Student: The target is ferroxidase from Nematocida, with the sequence: MLLRTYDSLSKSVMKRIYEVVDRTIDNVSLKDNVITIDIPNKGVFILNRQPTKEEIWLSSPISGPYHFRQSRGIWADRQGNNLLKVISKEILNNEYLLE
The starting minibinder is: MLPLLEVDEKTAELIKRAVETHFKNRGLGMEVYEVAKVEDDGDVEHYLKVKDKNGEISWLSLAEIWSQ

This is the structural model for those sequences.
């Protein structure tokens, strides 16, 4: 009966990303619906919900901005970049594969 | 318009640094002064007080900033 809405899906993936990253990265916070990740040799990553567009937006100091939309269980942008794969590659150094 | 609320100092600093990096990487010539937030029905949107290359000061949302 529960609807799978943008709101519930986006909050769930944000919480999952936060929990995994927080285990391995020291300077991570989830506050006010934004995740901040400060990695000394890479810079500051910002991941925020964008409800009006039903997207999740990532600002990477390495690869620039992404605008992800959810479809069929996957958060991807128009170029086919996968949110969880970008996080795994750039923040987790492929040591964890978020799925 | 909903009121602009304070953001805790550490979160504000990190958001400011991320936006400054974005502006620098894009060559926009923009400066960041403040970070604030708007709360609406459990959702939070961050706004930044910015000065553009012409010296004009305005408040832009994170959404507007990431679109540049």
């Amino acid at each position: 009966m529960l609807l799978r809405t943008y709101d519930s899906l986006s909050k769930s993936v944000m919480k999952r990303i936060y929990e995994v990253v927080d285990r391995t990265i020291d300077n991570v916070s989830l506050k006010d619906n934004v995740i901040t990740i400060d990695i000394p040799n890479k810079g500051v990553f910002i991941l925020n919900r964008q409800p009006t567009k039903e997207e999740i937006w990532l600002s990477s100091p390495i690869s620039g901005p992404y605008h992800f939309r959810q479809s069929r269980g996957i958060w991807a942008d128009r170029q086919g970049n996968n949110l969880l794969k970008v996080i795994s590659k750039e923040i987790l150094n492929n040591e964890y594969l978020l799925e | 318009m909903l009121p602009l609320l304070e953001v805790d100092e550490k979160t504000a600093e990190l958001i400011k640094r991320a936006v400054e990096t974005h502006f620098k990487n894009r060559g926009l010539g923009m400066e960041v002064y403040e970070v604030a937030k708007v709360e609406d029905d459990g959702d939070v949107e961050h706004y930044l007080k910015v000065k553009d290359k012409n010296g004009e000061i305005s408040w832009l949302s994170l959404a507007e900033i990431w679109s540049q």

Tutor: All structures and outcomes here are a structural model's predictions, plausible but never measured.

Student: The first trial mutates binder isoleucine 15 to tryptophan. In helix 1, Ile15 only grazes the target's Ile46. Would this likely compromise the binder's hold?

Tutor: Yes, likely compromising it severely. Trp15 lies against the target's Val34 and Ile46 and hydrogen bonds to Thr36, but binder Asp8 and Arg17 stop packing against target Lys31 and Val44, respectively. The bulky ring may disturb how the helix sits. The starting design remains the incumbent.

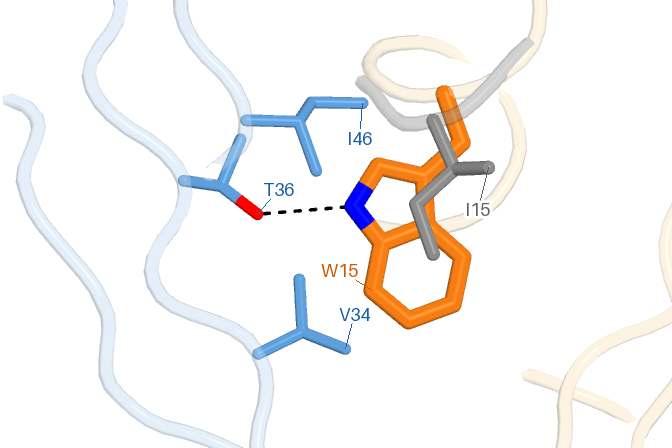
Binder isoleucine 15 to tryptophan, with the old side chain gray, the new one orange, and target Val34, Thr36 and Ile46 blue. Only one of the repeated predictions is pictured each time, with dashes for its possible hydrogen bonds; a bond that most other predictions lack is treated as absent in the text.

Student: In helix 2, binder Trp66 rests on the target's Ile46, Trp57 and Ser59 and hydrogen bonds to Asn48. Would ordering tryptophan 66 to leucine give me a better binder?

Tutor: No, a worse one is predicted. Of those partners, Leu66 keeps only Ser59. Binder Leu14 also loses target Val44, and binder Arg26 loses target Pro65. Leucine probably lacks the flat aromatic face that suits the surface around the target's Trp57.

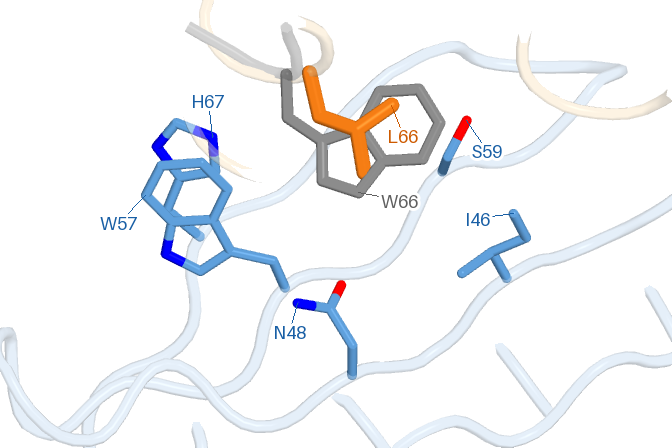
Binder tryptophan 66 to leucine, with target Ile46, Asn48, Trp57 and Ser59.

Student: Binder Asp43, in strand 2, forms a salt bridge with the target's Arg49, touches its Pro51 and sits near its like-charged Asp7. I need a binder at least as good as the incumbent. Does aspartate 43 to glutamate clear that bar?

Tutor: Yes, and it is predicted to surpass it, becoming the new incumbent. Glu43 keeps the salt bridge, stays near Asp7 and leaves Pro51, while binder Trp66 loses its hydrogen bond to target Asn48. The longer side chain may sit more comfortably, but the contacts don't explain the gain.

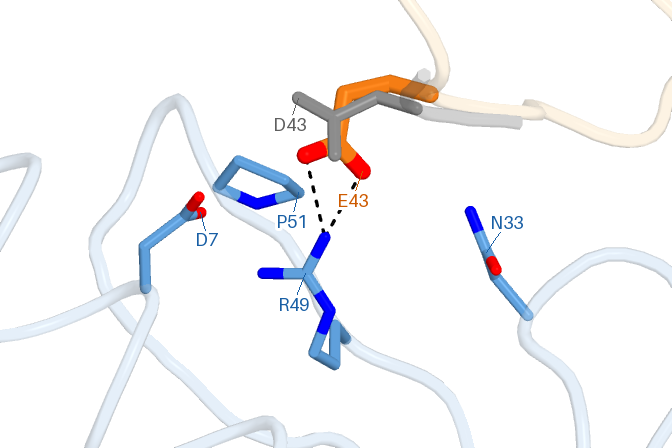
Binder aspartate 43 to glutamate, with target Asp7, Arg49 and Pro51.

Student: Binder Ala63, in helix 2, sits against the target's Trp57. Would alanine 63 to glycine likely compromise the hold?

Tutor: Yes, it would probably loosen. Gly63 only brushes the target's Gln50 and Trp57. Binder Glu43 and Trp66 gain hydrogen bonds to target Asn33 and Asn48, respectively, but the backbone of binder Gly42 loses its bond to Asn33. Removing the methyl group likely costs both packing and helix stability.

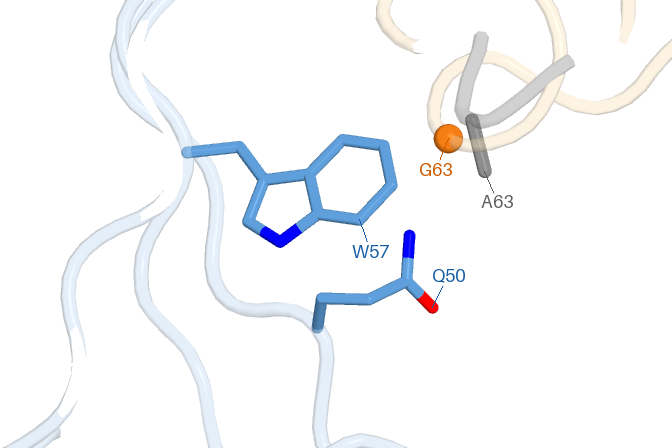
Binder alanine 63 to glycine, with target Gln50 and Trp57.

Student: Binder Thr11, in helix 1, scarcely reaches the target's Lys31. Would ordering threonine 11 to leucine give me a better binder than I have now?

Tutor: Yes, a better binder is expected, and Leu11 joins Glu43 in the incumbent. It nestles against the target's Lys31 and Asp32. Binder His46 gains a hydrogen bond to that aspartate, and binder Asp8 is no longer close to its like charge. Leucine probably helps by covering the hydrocarbon portions of these charged target side chains.

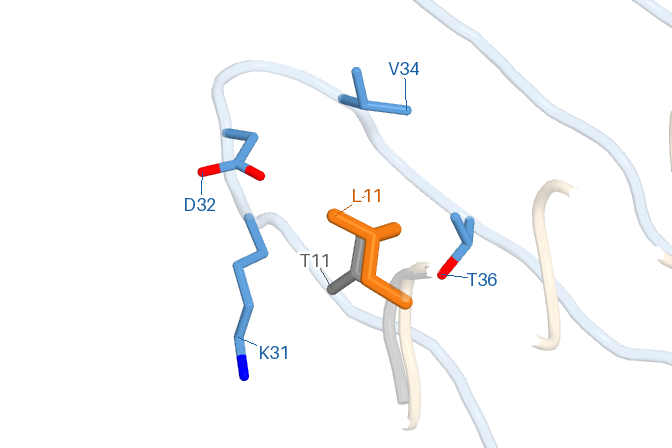
Binder threonine 11 to leucine, with target Lys31, Asp32, Val34 and Thr36.

Student: With Leu11 in place, binder Ala63 still leans on target Trp57. Does alanine 63 to glycine at least match this incumbent?

Tutor: No, it is predicted to fall short again. Gly63 makes only glancing contact with target Gln50 and Trp57, and binder His46 loses its hydrogen bond to target Asp32. The methyl group seems useful in either background.

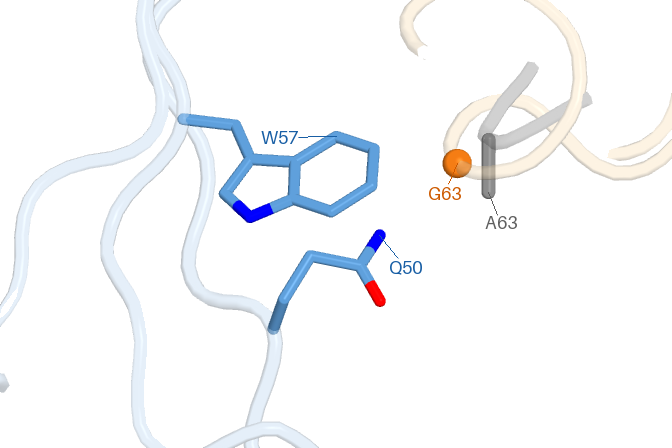
Binder alanine 63 to glycine, beside target Gln50 and Trp57.

Student: Binder His46, in strand 2, both touches and hydrogen bonds to the target's Asp32. Would histidine 46 to lysine likely compromise the hold?

Tutor: Yes, likely by a wide margin. Lys46 still contacts Asp32, forms a salt bridge with it and hydrogen bonds to its backbone, and binder Glu39 no longer sits near that negative charge. All this looks favorable, so the contacts don't explain the drop. Perhaps the compact ring fits in a way a flexible chain cannot.

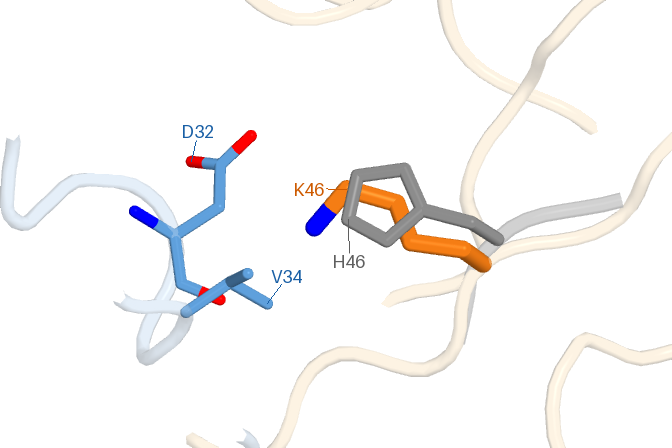
Binder histidine 46 to lysine, with target Asp32 and Val34.

Student: From strand 1, binder Lys37 lies against target Asp32 and forms a salt bridge with it. Would ordering lysine 37 to leucine give me a better binder?

Tutor: No, the prediction is a far worse binder. Leu37 still touches Asp32 but cannot pair with its charge. Binder Leu11 trades target Asp32 for Thr36, and the hydrogen bonds to target Asn33 rearrange. The lost salt bridge is the likeliest cause.

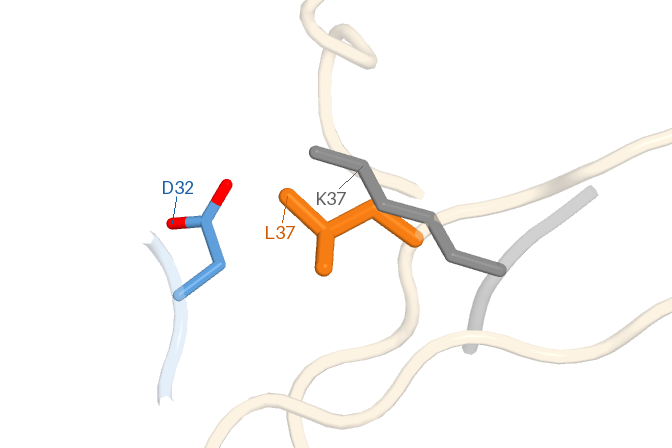
Binder lysine 37 to leucine, with target Asp32.

Student: Back at binder Ala63, which rests on target Trp57, does alanine 63 to valine clear the incumbent's bar?

Tutor: No, it is expected to fall short. Val63 contacts both Gln50 and Trp57 on the target, and binder Trp66 gains a backbone hydrogen bond to target His67. Those additions don't account for the loss. Since glycine also does worse, the position may need a small residue that favors a helix, as alanine does.

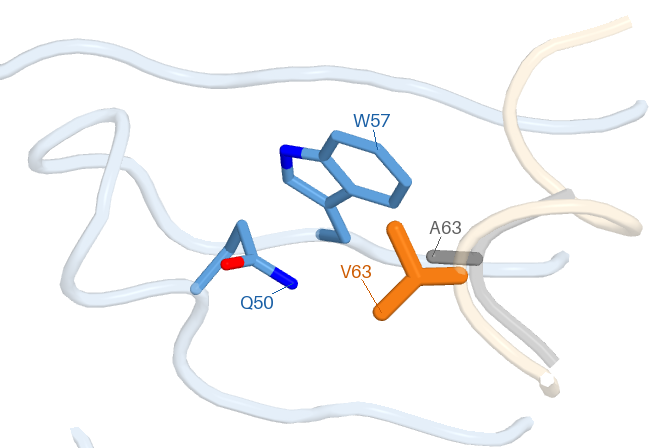
Binder alanine 63 to valine, with target Gln50 and Trp57.

Student: The binder's own Val44, in strand 2, presses against target Asp32. Would valine 44 to alanine likely weaken the hold?

Tutor: Yes, it likely would. Ala44 still touches Asp32, and binder Trp66 gains a backbone hydrogen bond to target His67, but binder Gly42 loses its own to target Asn33. Valine favors strands, so it may steady this one and the adjoining loop.

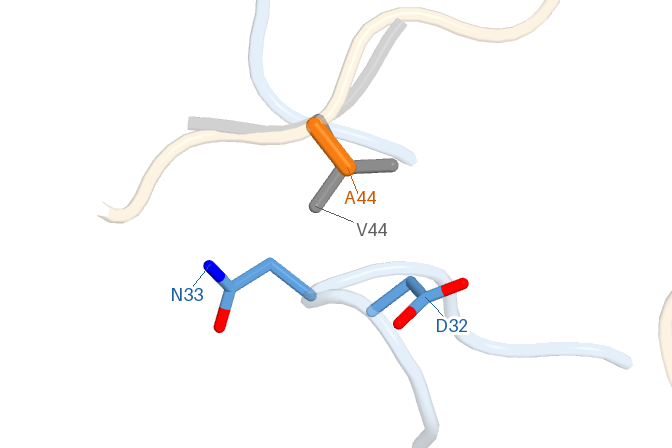
Binder valine 44 to alanine, with target Asp32 and Asn33.

Student: Binder Ser67, in helix 2, just skims target Trp57. Would ordering serine 67 to valine get me a better binder?

Tutor: No, an equivalent one is predicted, so the incumbent keeps serine. Val67 makes fuller contact with Trp57, but packing at this end of the helix apparently adds little.

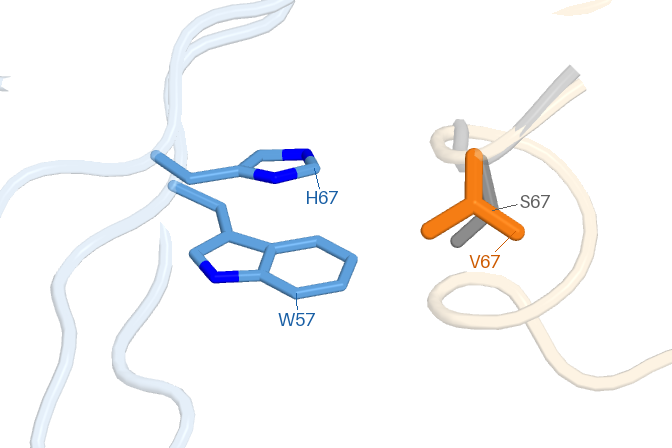
Binder serine 67 to valine, with target Trp57 and His67.

Student: Binder Val7, in a loop, has only faint contact with target Asp32. I need something at least as good as the incumbent. Does valine 7 to lysine qualify?

Tutor: No, it is predicted to fall far short. Lys7 finds no lasting partner on the target. Binder Gly42 and His46 lose their hydrogen bonds to target Asn33 and Asp32, although binder Glu43 and Trp66 gain bonds to target Asn33 and Asn48. Valine may support the binder's own fold, positioning other residues for contact.

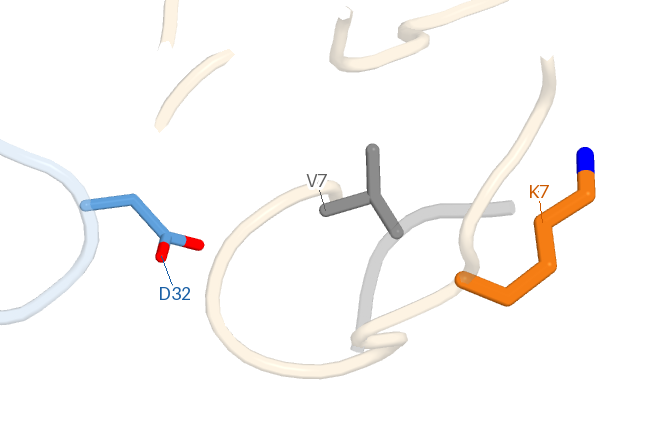
Binder valine 7 to lysine, with target Asp32.

Student: In the incumbent, Trp66 lies across the target's Ile46, Trp57 and Ser59. Would tryptophan 66 to phenylalanine likely compromise the hold?

Tutor: Unlikely; the hold would probably tighten, and this becomes the incumbent. Phe66 gives up Ile46, keeps Trp57 and Ser59, and makes a backbone hydrogen bond to target His67. Binder Ser67 also settles against Trp57. Given leucine's result, an aromatic ring seems to matter here, and the smaller one may fit better.

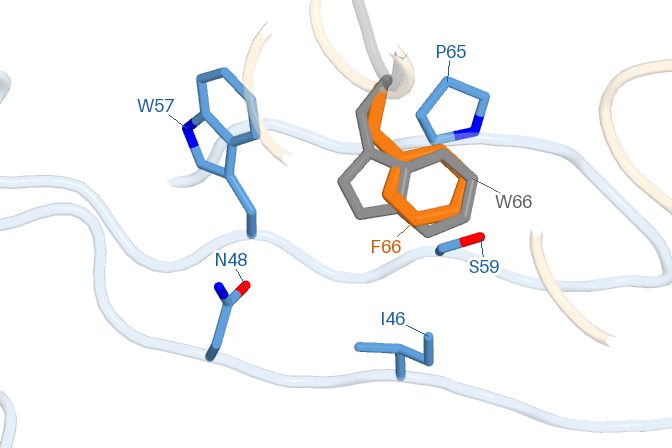
Binder tryptophan 66 to phenylalanine, with target Ile46, Trp57 and Ser59.

Student: Binder Glu43 has a salt bridge to target Arg49. Would ordering glutamate 43 to glutamine give me a better binder?

Tutor: No, it is modelled as equivalent, and Glu43 stays. Gln43 loses the bridge and only grazes target Pro51, while binder Ala63 loses its packing against target Trp57. This suggests that glutamate's advantage over aspartate owes more to length than to charge pairing.

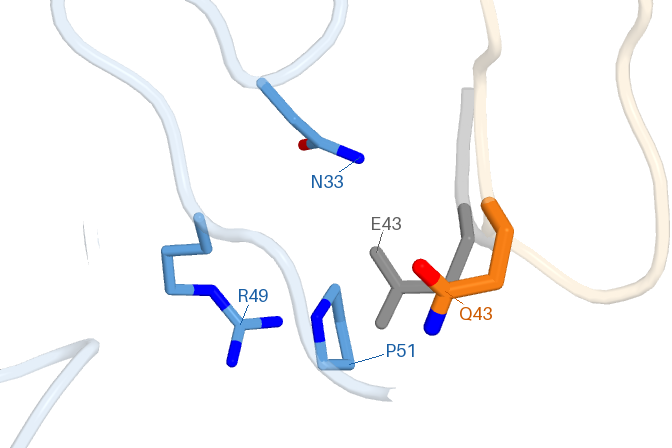
Binder glutamate 43 to glutamine, with target Asn33, Arg49 and Pro51.

Student: Binder Leu14, in helix 1, covers the target's Thr36, Asp38 and Val44. Does leucine 14 to lysine clear the bar set by the incumbent?

Tutor: Yes, it is predicted to match it, though the incumbent keeps leucine. Lys14 retains those contacts and adds a salt bridge to Asp38. Its long hydrocarbon stem probably stands in for leucine, while the bridge may only repay the cost of drawing charges out of water.

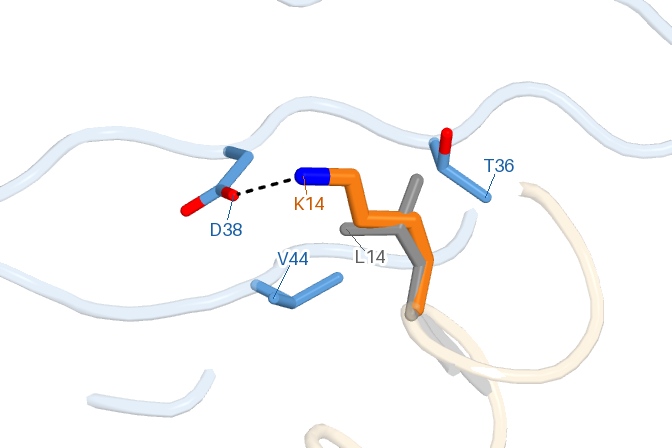
Binder leucine 14 to lysine, with target Thr36, Asp38 and Val44.

Student: Binder Ala36, in strand 1, makes no consistent contact with the target. Would alanine 36 to glycine likely compromise the hold?

Tutor: Unlikely; the hold probably stays the same, and the mutation is not kept. Gly36 doesn't engage the target either, which may be why it matters so little.

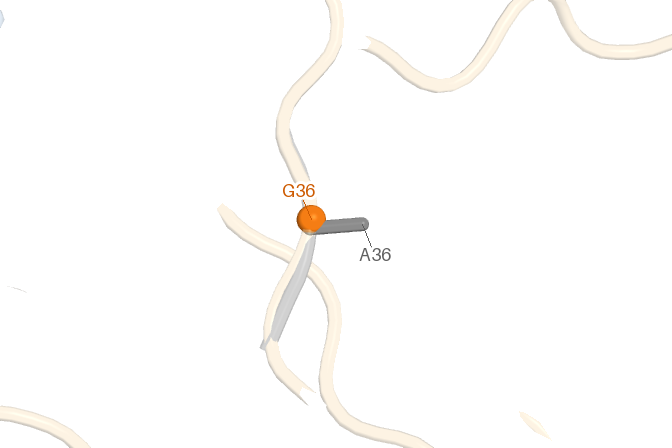
Binder alanine 36 to glycine, with no target residue near enough to show.

Student: Which design is best overall?

Tutor: The one combining aspartate 43 to glutamate, threonine 11 to leucine and tryptophan 66 to phenylalanine. It is predicted to be far better than the start, with a confidently modelled interface. Its sequence is: MLPLLEVDEKLAELIKRAVETHFKNRGLGMEVYEVAKVEDDGEVEHYLKVKDKNGEISWLSLAEIFSQ

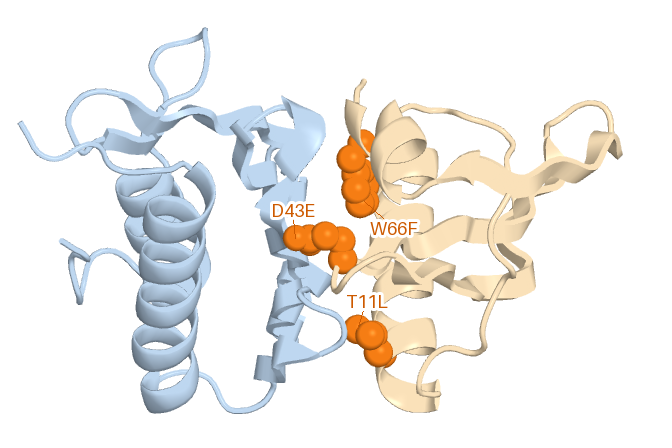
The final complex, with the target pale blue, the binder pale orange, and its mutated side chains Leu11, Glu43 and Phe66 as orange spheres.

Student: What does this target want from a binder?

Tutor: The predictions favor surrounding the target's Lys31 and Asp32. On the binder, that means Asp8 pairing with the lysine, leucine at 11 covering both, and a positive charge at 37, valine at 44 and histidine at 46 meeting the aspartate.

They also favor binder helix 1 lying along the target's Thr36, Asp38, Val44 and Ile46, using leucine or lysine at 14, the nonpolar Ile15 and Ala18, and a salt bridge from Arg17. Against target Trp57, they favor alanine at binder position 63 and an aromatic ring at 66, with phenylalanine the best tried. At binder position 43, glutamate and glutamine serve about equally.

They argue against tryptophan's bulk at binder position 15, lysine at 7 or 46, leucine at 37 or 66, alanine at 44, and glycine or valine at 63. An added contact or salt bridge does not by itself promise better predicted binding.